Scientist: The target is a LuxR family transcriptional regulator from Pseudomonadota. Its sequence: MKWLSSTLVAISLALAGPAYSEPIGHSGLIGKWAVDVSRLPIPAEVRPKSVSVTFAEAEGGRLFTRVEVVDPNGAVLYAESVAELNGTPVVVKGNLEADTAAVSMPAPGVLVMQLSRAGVPGSTRIYTVAADRKSMTETAANFGEDGRPVMRTHQFSRVQ
The binder is a nanobody, and its starting sequence is: QVQLQESGGGLVQAGGSLRLSCAASGNPFPPIWWGWYRQAPGKEREFVAAITLAESTFYADSVKGRFTISRDNAKNTVYLQMNSLKPEDTAVYYCASDYGDYWGQGTQVTVSS

Predicted structure:
Amino acid sequence: MKWLSSTLVAISLALAGPAYSEPIGHSGLIGKWAVDVSRLPIPAEVRPKSVSVTFAEAEGGRLFTRVEVVDPNGAVLYAESVAELNGTPVVVKGNLEADTAAVSMPAPGVLVMQLSRAGVPGSTRIYTVAADRKSMTETAANFGEDGRPVMRTHQFSRVQ
Amino acid sequence: QVQLQESGGGLVQAGGSLRLSCAASGNPFPPIWWGWYRQAPGKEREFVAAITLAESTFYADSVKGRFTISRDNAKNTVYLQMNSLKPEDTAVYYCASDYGDYWGQGTQVTVSS
């Protein structure tokens, strides 16, 4: 008898319940969120007029996402998508950087978004809604050309 | 970290021209915002120029008409064409991206009289 403790690895299947199944509407994610552009470390005249993310429920329990940036001259840059929460890739419409997104919601108030452009992997964005549902952190994660991890955060406040 | 690398600095006589470049690595997306800043010895860092992904451009008054910012999104690169250079343009020039989230290490520009 010489199996090893390796047979115990199969016990991890006892965690097979769904990761998250609540409707998007109860997640605290839904609404419009804005960056405080007055805190950007650039001169006021070159700051965007607004930076916002909108999350809304779409048909079939899908998530509508719109990112919008209005530059200082009023030009609108945007990205929109409608995605299932199961990681299925969808087309991103608009004139921002990404053309493909996939999303999942592993916990209430936590959205994971994976982005790419022209088949090249982009950043992963993690949106975490605070317990009071009035603020949200975006954590952006990617890799440098040397393969080192790169992470940054941005703070959003609920507008709607 | 996203890394920004400046190049094209050097020594030039007054009235001359230089072209600075800054390339971003570690981010496959074109930056939504590029900026150029400069710092002369004993002075605070000052804004020079910016360009957005929509290609809106902005210039400090001291460089308007002499400097031109442009970008090449396929190369993830921003340029600063500096014409009619003056000794007052002598500084270390820094690029920045994504509204100041990332900064280069700087390139020296020296304009002799």
């Amino acid at each position: 008898m010489k199996w090893l403790s390796s047979t115990l690895v199969a016990i991890s299947l006892a965690l097979a319940g769904p990761a998250y199944s609540e409707p998007i509407g109860h997640s605290g994610l839904i609404g419009k969120w804005a960056v405080d552009v007055s805190r950007l470390p650039i001169p006021a005249e070159v700051r965007p007029k607004s930076v916002s993310v909108t999350f809304a429920e779409a048909e079939g329990g899908r998530l509508f996402t719109r990112v919008e940036v209005v530059d200082p001259n009023g030009a609108v840059l945007y990205a929109e998508s409608v995605a299932e929460l199961n990681g299925t890739p969808v087309v991103v419409k608009g004139n921002l950087e990404a053309d493909t997104a996939a999303v999942s919601m592993p916990a209430p108030g936590v959205l994971v978004m994976q982005l790419s452009r022209a088949g090249v992997p982009g950043s992963t964005r993690i949106y975490t809604v605070a317990a009071d549902r009035k603020s949200m952190t975006e954590t952006a994660a990617n890799f440098g050309e040397d393969g080192r991890p790169v992470m940054r955060t941005h703070q959003f406040s609920r507008v709607q | 970290q996203v890394q920004l690398q400046e190049s094209g600095g050097g020594l030039v006589q007054a009235g001359g021209s230089l072209r600075l470049s800054c390339a971003a690595s570690g981010n496959p997306f074109p930056p939504i915002w590029w900026g150029w800043y400069r710092q002369a010895p004993g002075k605070e860092r000052e804004f020079v120029a910016a360009i957005t992904l929509a290609e809106s451009t902005f210039y400090a008054d001291s460089v308007k008409g002499r400097f031109t910012i442009s970008r090449d999104n396929a190369k993830n690169t921003v340029y600063l064409q500096m014409n009619s250079l003056k000794p007052e343009d002598t500084a270390v020039y820094y690029c920045a991206s994504d509204y100041g989230d990332y900064w280069g290490q700087g390139t020296q520009v020296t304009v002799s009289s």
Colleague: Structures and binding effects alike are computed here; nothing is measured.

Scientist: Take Thr52→Ser/Ala54→Thr/Tyr99→Ser, counting straight along the chain. In the starting design, Thr52 in CDR2 hydrogen-bonds to the target's Asp71, Ala54 sits on Leu77, and Tyr99 in CDR3 packs against Leu40, Ile42 and Pro48. Does this mutant leave binding unchanged?
Colleague: No, predicted binding goes down, and by a lot, so the starting design remains the running best. The model finds no reliable placement for the mutant, so its contacts can't be read. One likely factor is that Ser99 is too small to replace an aromatic ring on a nonpolar patch, but the three mutations aren't separated.

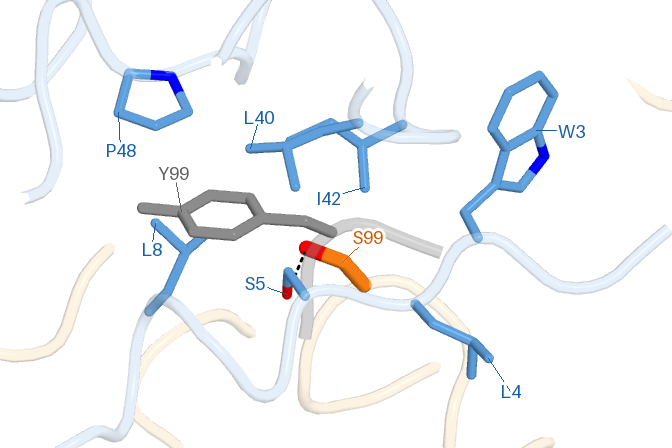
Tyr99→Ser in close-up, with the old side chain gray, the new one orange and target residues, including Leu40, Ile42 and Pro48, blue. Each close-up shows one of several predicted models, with close polar atoms joined by dashes; the text goes by what most predictions agree on, which may be fewer bonds.

Scientist: Next is Phe29→Met/Ser56→His. Phe29, in CDR1, covers Glu97, Ala98, Leu115, Ser116, Arg117 and Gly122. Ser56, in CDR2, hydrogen-bonds to Asp71 and Asn73. True or false: this mutant no longer binds the target as well as the running best.
Colleague: False; it is predicted to bind about equally well, and the running best stays. Met29 touches the same six residues, and His56 keeps the Asp71 bond while only packing on Asn73. Met is also large and nonpolar, which probably lets it stand in for Phe.

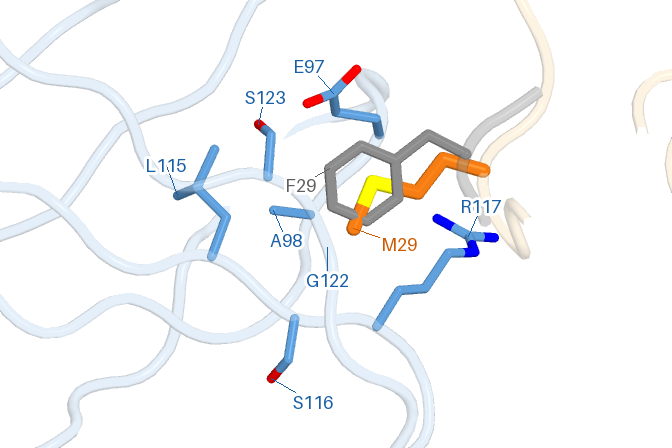
Phe29→Met, shown with target residues including Glu97, Leu115 and Arg117.

Scientist: And Phe29→Leu/Phe58→Thr? Phe29 has the contacts just described, and Phe58 in CDR2 packs on Val46, Pro72 and Asn73. Is binding to the target tightened or loosened?
Colleague: Loosened, according to the prediction, so the running best is unchanged. Leu29 loses Ala98 and Leu115. Thr58 keeps Val46 and gains a hydrogen bond to Asn73, but leaves Pro72. Both new side chains are smaller, which plausibly costs nonpolar contact; which one matters more is unclear.

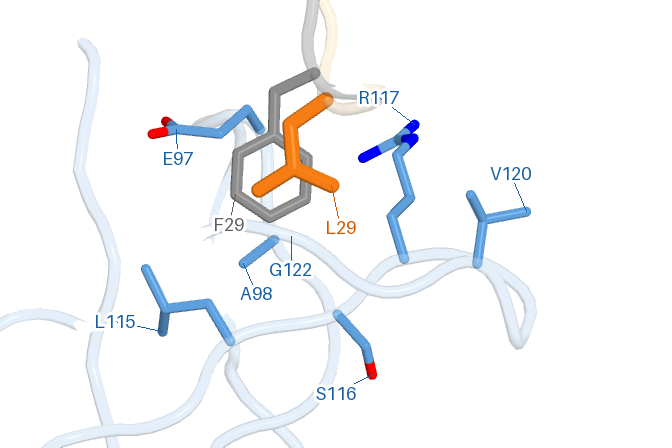
Phe29→Leu, shown with target residues including Glu97, Ala98 and Leu115.

Scientist: Now Asn27→Gln/Ile32→Val/Leu53→Glu/Ser56→Leu. Asn27 only grazes Asn142, Ile32 packs on Val69 and Leu77, Leu53 rests on Leu96, and Ser56 bonds to Asp71 and Asn73. Does this weaken binding?
Colleague: Yes, strongly, by prediction, and the running best stands. Again no dependable pose emerges. Glu53 would put a charge beside nonpolar Leu96, and that may contribute, though four mutations are tangled together.

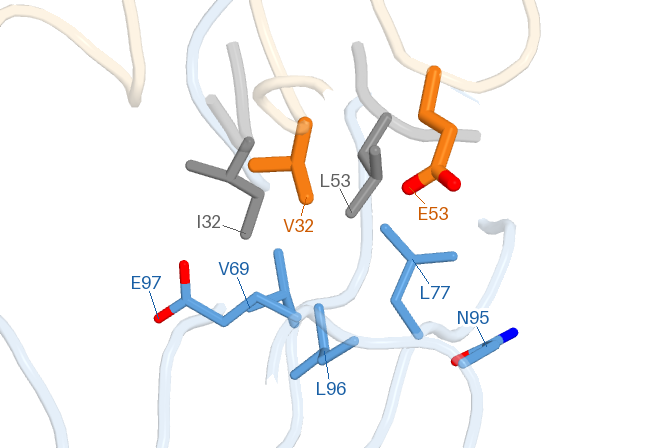
Ile32→Val and Leu53→Glu, shown with target residues including Val69, Leu77 and Leu96.

Scientist: How would you describe the impact of Phe29→Ser/Glu55→Gly on binding? Phe29 still has its six contacts, while Glu55, in CDR2, has no steady one.
Colleague: Positive, most likely: the model predicts better binding, and this mutant becomes the running best. Ser29 now touches only Glu97, with a hydrogen bond to its backbone. Gly55 touches nothing steadily. Losing so much contact doesn't explain a gain, and the two mutations can't be told apart.

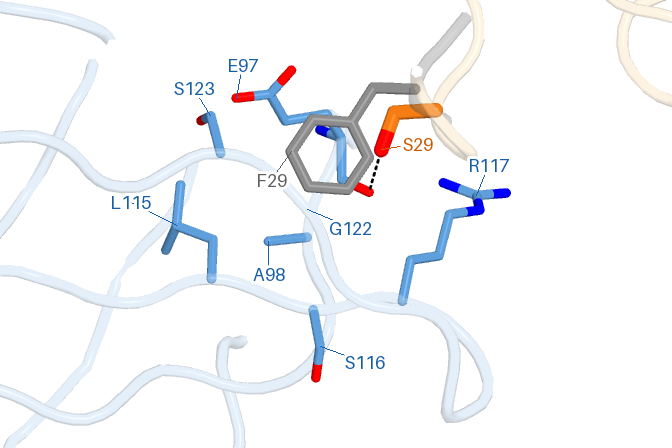
Phe29→Ser, shown with target residues including Glu97, Leu115 and Arg117.

Scientist: From there, consider Ser29→Phe/Pro30→Ile/Ala54→Arg/Phe58→Tyr. Ser29 bonds to Glu97, Pro30 grazes Arg117, Ala54 sits on Leu77, and Phe58 packs on Val46, Pro72 and Asn73. Does that leave binding unchanged?
Colleague: No, predicted binding drops sharply, and the running best holds. Phe29 finds no steady contact this time. Ile30 merely grazes Glu97 and Arg117, Arg54 still reaches Leu77, and Tyr58 adds a hydrogen bond to Asn73. Thr52 loses Asp71 altogether. A bulky charge at position 54, facing nonpolar Leu77, may be disruptive, but the blame can't be assigned.

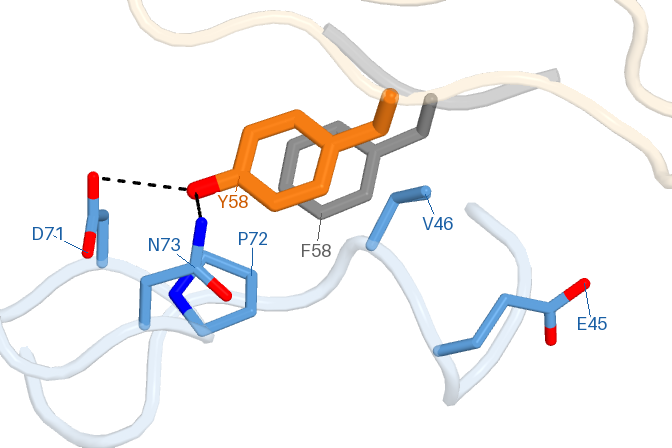
Phe58→Tyr, shown with target residues including Val46, Pro72 and Asn73.

Scientist: True or false: with Pro30→Gln/Trp33→Val, the binder no longer binds as well as the running best. Pro30 grazes Arg117; Trp33, in CDR1, packs on Ile42 and Val46 and hydrogen-bonds to the backbone of Val46.
Colleague: True, it is predicted to bind less well, so it isn't carried forward. Gln30 gains packing on Arg117, but Val33 scarcely reaches Val46. Val has neither the aromatic surface nor the hydrogen-bonding group of Trp, which probably matters.

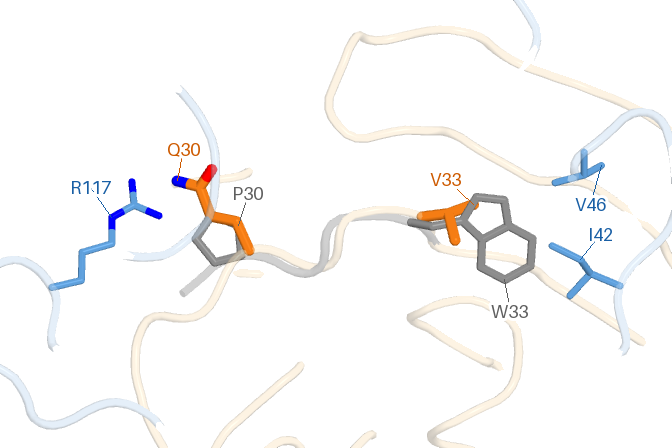
Trp33→Val and Pro30→Gln, shown with the target's Ile42, Val46 and Arg117.

Scientist: With Ser29→Thr/Pro30→Glu, is binding tightened or loosened? Ser29 bonds to the Glu97 backbone, and Pro30 grazes Arg117.
Colleague: Loosened, by the look of the prediction; the running best stays. Thr29 still packs on Glu97 but without the hydrogen bond, and Glu30 touches Arg117 no more firmly than Pro did. Ile32 also loses Val69 and Leu77. The missing bond may be part of the cost.

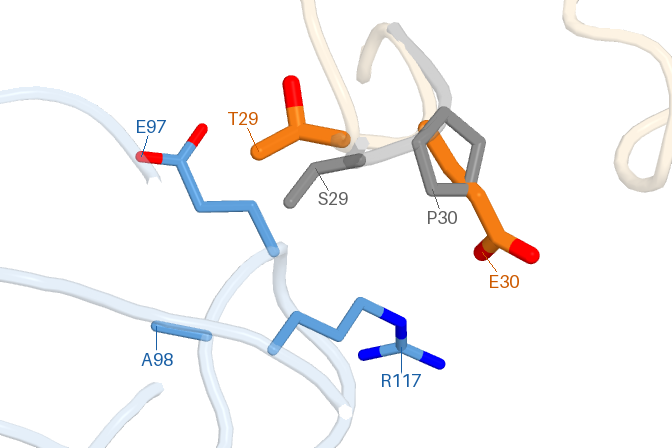
Ser29→Thr and Pro30→Glu, shown with the target's Glu97, Ala98 and Arg117.

Scientist: Does Ser29→Arg/Trp33→Phe weaken binding? The old residues are the same Ser29, on Glu97, and Trp33, on Ile42 and Val46.
Colleague: Yes, severely, the model predicts, and the running best is kept. No trustworthy pose comes out. Phe33 is aromatic but cannot make Trp's hydrogen bond to Val46, a possible reason, though Arg29 could equally be at fault.

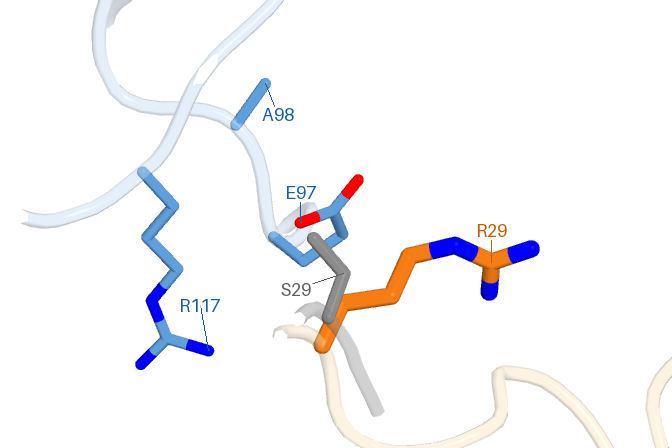
Ser29→Arg, shown with the target's Glu97, Ala98 and Arg117.

Scientist: How would you describe the impact of Ile32→Val/Ala50→Leu/Asp101→Gly/Tyr102→Phe? Ile32 packs on Val69, Leu77 and Leu96, and Ala50 on Val46. In CDR3, Asp101 hydrogen-bonds to His154 and, through its backbone, to Arg152, while Tyr102 packs on Arg152.
Colleague: Negative, most likely, and heavily so; the running best remains. In the predicted complex Val32 keeps only Leu96, Leu50 just skims Val46, and Gly101 and Phe102 hold nothing steadily. Gly has no side chain to bond with His154, which may be one cause among the four.

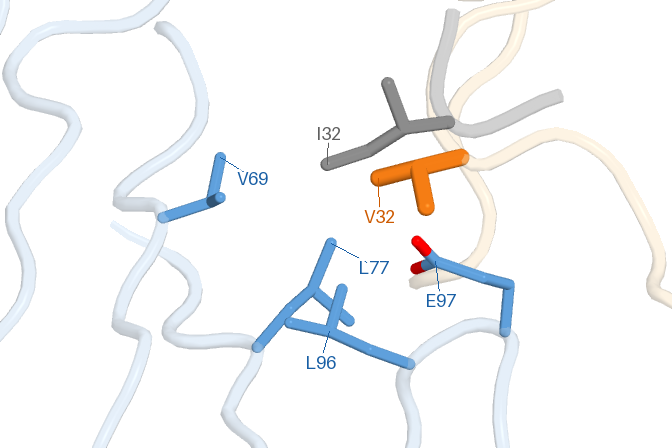
Ile32→Val, shown with target residues including Val69, Leu77 and Leu96.

Scientist: Does Tyr99→Phe/Gly100→Trp/Tyr102→Trp leave binding unchanged? Tyr99 packs on Leu40, Ile42 and Pro48, Gly100 grazes Pro41 and Ile42, and Tyr102 packs on Arg152.
Colleague: No, predicted binding goes up, and this mutant is the new running best. Phe99 swaps Ile42 for Val51, Trp100 covers Ile42, and Trp102 packs on Val150. Larger aromatic surface, perhaps at 102 especially, could account for the gain, but the mutations come as a set.

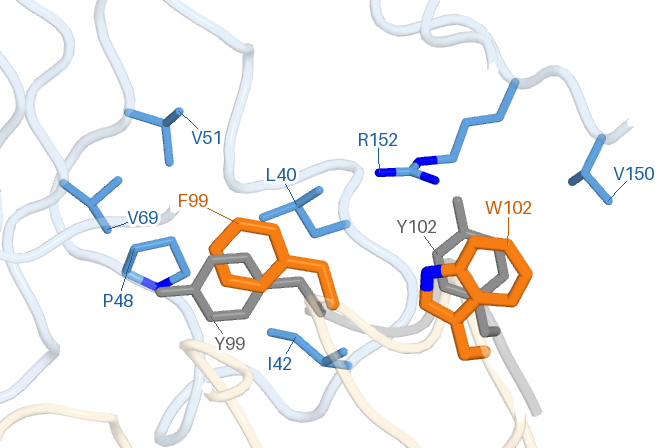
Tyr99→Phe and Tyr102→Trp, shown with target residues including Leu40, Ile42 and Val150.

Scientist: True or false: with Pro30→Ser/Phe99→Tyr/Trp100→Gly, the binder falls short of the running best. Pro30 has no steady contact now, Phe99 packs on Leu40, Pro48 and Val51, and Trp100 on Ile42.
Colleague: True, and the predicted loss is large, so the running best stays. Yet Ser30 gains Glu97, Tyr99 recovers Ile42, and Gly100 still grazes Pro41 and Ile42. Trp33 shifts from Pro48, Val69 and Asp71 to Ile42 and Val46. These contacts don't explain so big a drop.

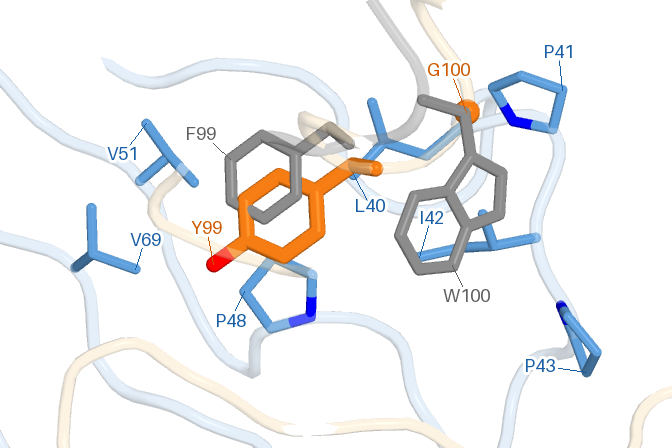
Phe99→Tyr and Trp100→Gly, shown with target residues including Leu40, Ile42 and Val51.

Scientist: Is binding tightened or loosened by Ser29→Phe/Pro30→Ser? Ser29 bonds to the Glu97 backbone, and Pro30 touches nothing steadily.
Colleague: Tightened, the prediction says, and the mutant becomes the running best. Phe29 again covers Glu97, Ala98, Leu115, Ser116, Arg117 and Gly122, and Ser30 packs on Glu97. The broad contact of Phe probably helps in this setting. Since Ser29 arrived in a mutant that also improved, the effect of position 29 seems to depend on its surroundings.

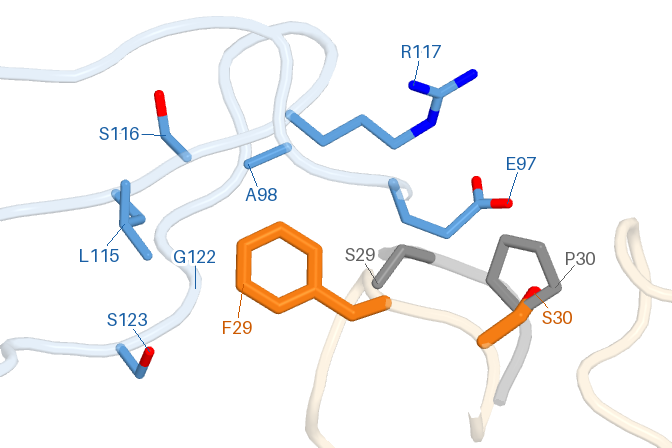
Ser29→Phe and Pro30→Ser, shown with target residues including Glu97, Leu115 and Arg117.

Scientist: Does Asp98→Glu/Asp101→Glu/Trp102→Tyr weaken binding? Asp98 has no steady contact, Asp101 forms a salt bridge with Arg152 and a hydrogen bond to His154, and Trp102 packs on Val150 and Arg152.
Colleague: Yes, it is predicted to, and the running best holds. Glu98 remains idle, Glu101 keeps the salt bridge but loses His154, and Tyr102 hydrogen-bonds to Arg152 while leaving Val150. The smaller ring at 102 may be costly, though the loss at His154 could matter too.

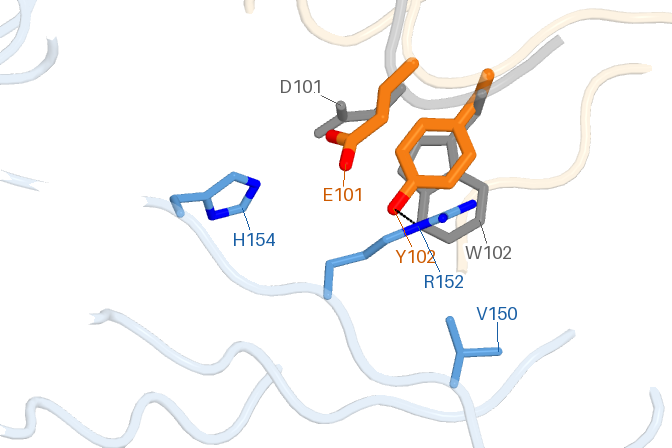
Asp101→Glu and Trp102→Tyr, shown with the target's Val150, Arg152 and His154.

Scientist: What is the impact of Pro28→Thr/Ser30→Ile/Phe58→Tyr? Pro28, in CDR1, packs on Arg117, Val120, Pro121 and Gly122, Ser30 on Glu97, and Phe58 on Val46 and Pro72.
Colleague: Negative, most likely, with a large predicted loss; the running best stays. Thr28 keeps only Val120, Ile30 moves to Arg117, and Tyr58 holds the same two residues as Phe. Nonpolar Ile is a poor partner for charged Glu97, which may contribute, but no single mutation is isolated.

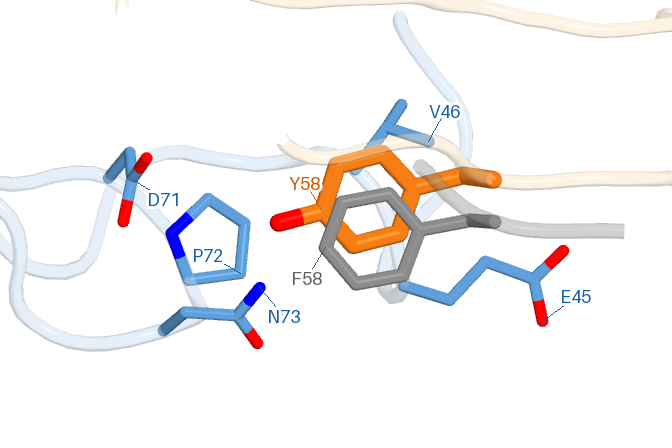
Phe58→Tyr, shown with target residues including Val46, Asp71 and Pro72.

Scientist: Does Asp98→Glu/Phe99→Tyr/Trp100→Gly/Asp101→Glu leave binding unchanged? Asp98 is idle, Phe99 packs on Leu40, Pro48 and Val51, Trp100 on Ile42, and Asp101 engages Arg152 and His154.
Colleague: No, predicted binding goes up, and this mutant takes over as the running best. Glu98 grazes Arg152, Tyr99 regains Ile42 while holding Leu40 and Pro48, and Gly100 grazes Pro41 and Ile42. Glu101 keeps the His154 hydrogen bond but not the salt bridge. Tyr99 reaching Ile42 may make Trp100 dispensable, though the contacts don't settle it.

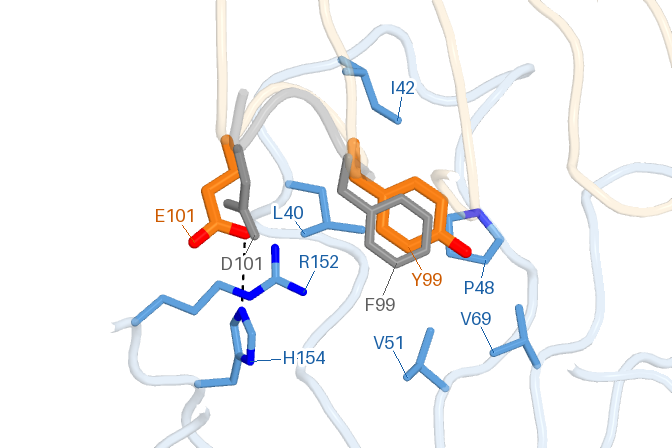
Phe99→Tyr and Asp101→Glu, shown with target residues including Leu40, Ile42, Arg152 and His154.

Scientist: So which design is the best overall?
Colleague: That last mutant, predicted to bind far better than the starting design. Its net mutations are Pro30→Ser/Glu55→Gly/Asp98→Glu/Asp101→Glu/Tyr102→Trp.
The final sequence: QVQLQESGGGLVQAGGSLRLSCAASGNPFSPIWWGWYRQAPGKEREFVAAITLAGSTFYADSVKGRFTISRDNAKNTVYLQMNSLKPEDTAVYYCASEYGEWWGQGTQVTVSS

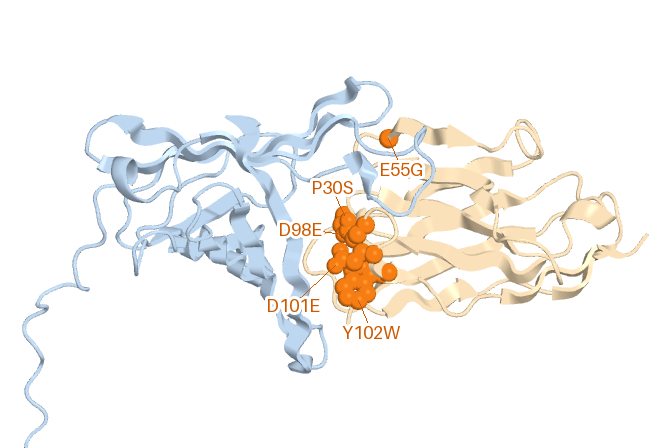
The whole final complex, with the target pale blue, the binder pale orange and the side chains that differ from the start as orange spheres.

Scientist: What does this target want from a binder?
Colleague: The predictions favor aromatic side chains over its nonpolar patches. Trp33 suits Ile42 and Val46, and both Val and Phe there appear in weaker mutants. Position 99 accepts Tyr or Phe against Leu40 and Pro48, while Ser sits in a failed mutant. Trp looks preferable to Tyr at 102, near Val150 and Arg152, and Phe58 is best left alone.

At 29, Phe works beside Ser30. Met seems tolerated, Leu, Thr and Arg come with losses, and Ser comes with a gain only alongside Gly55.

Polar groups belong near the target's polar residues: Thr52 by Asp71, Ser56 by Asp71 and Asn73, Ser30 by Glu97, and an acid at 101 by His154.

Between them, Ile32, Leu53 and a small Ala54 suit the nonpolar stretch of Val69, Leu77 and Leu96. The things to avoid are a charge at 53 or 54, trimming Ile32 to Val, enlarging Ala50, and removing the side chain at 101. Nearly all of these mutations were predicted in combination, so each lesson is a leaning, not a proven rule.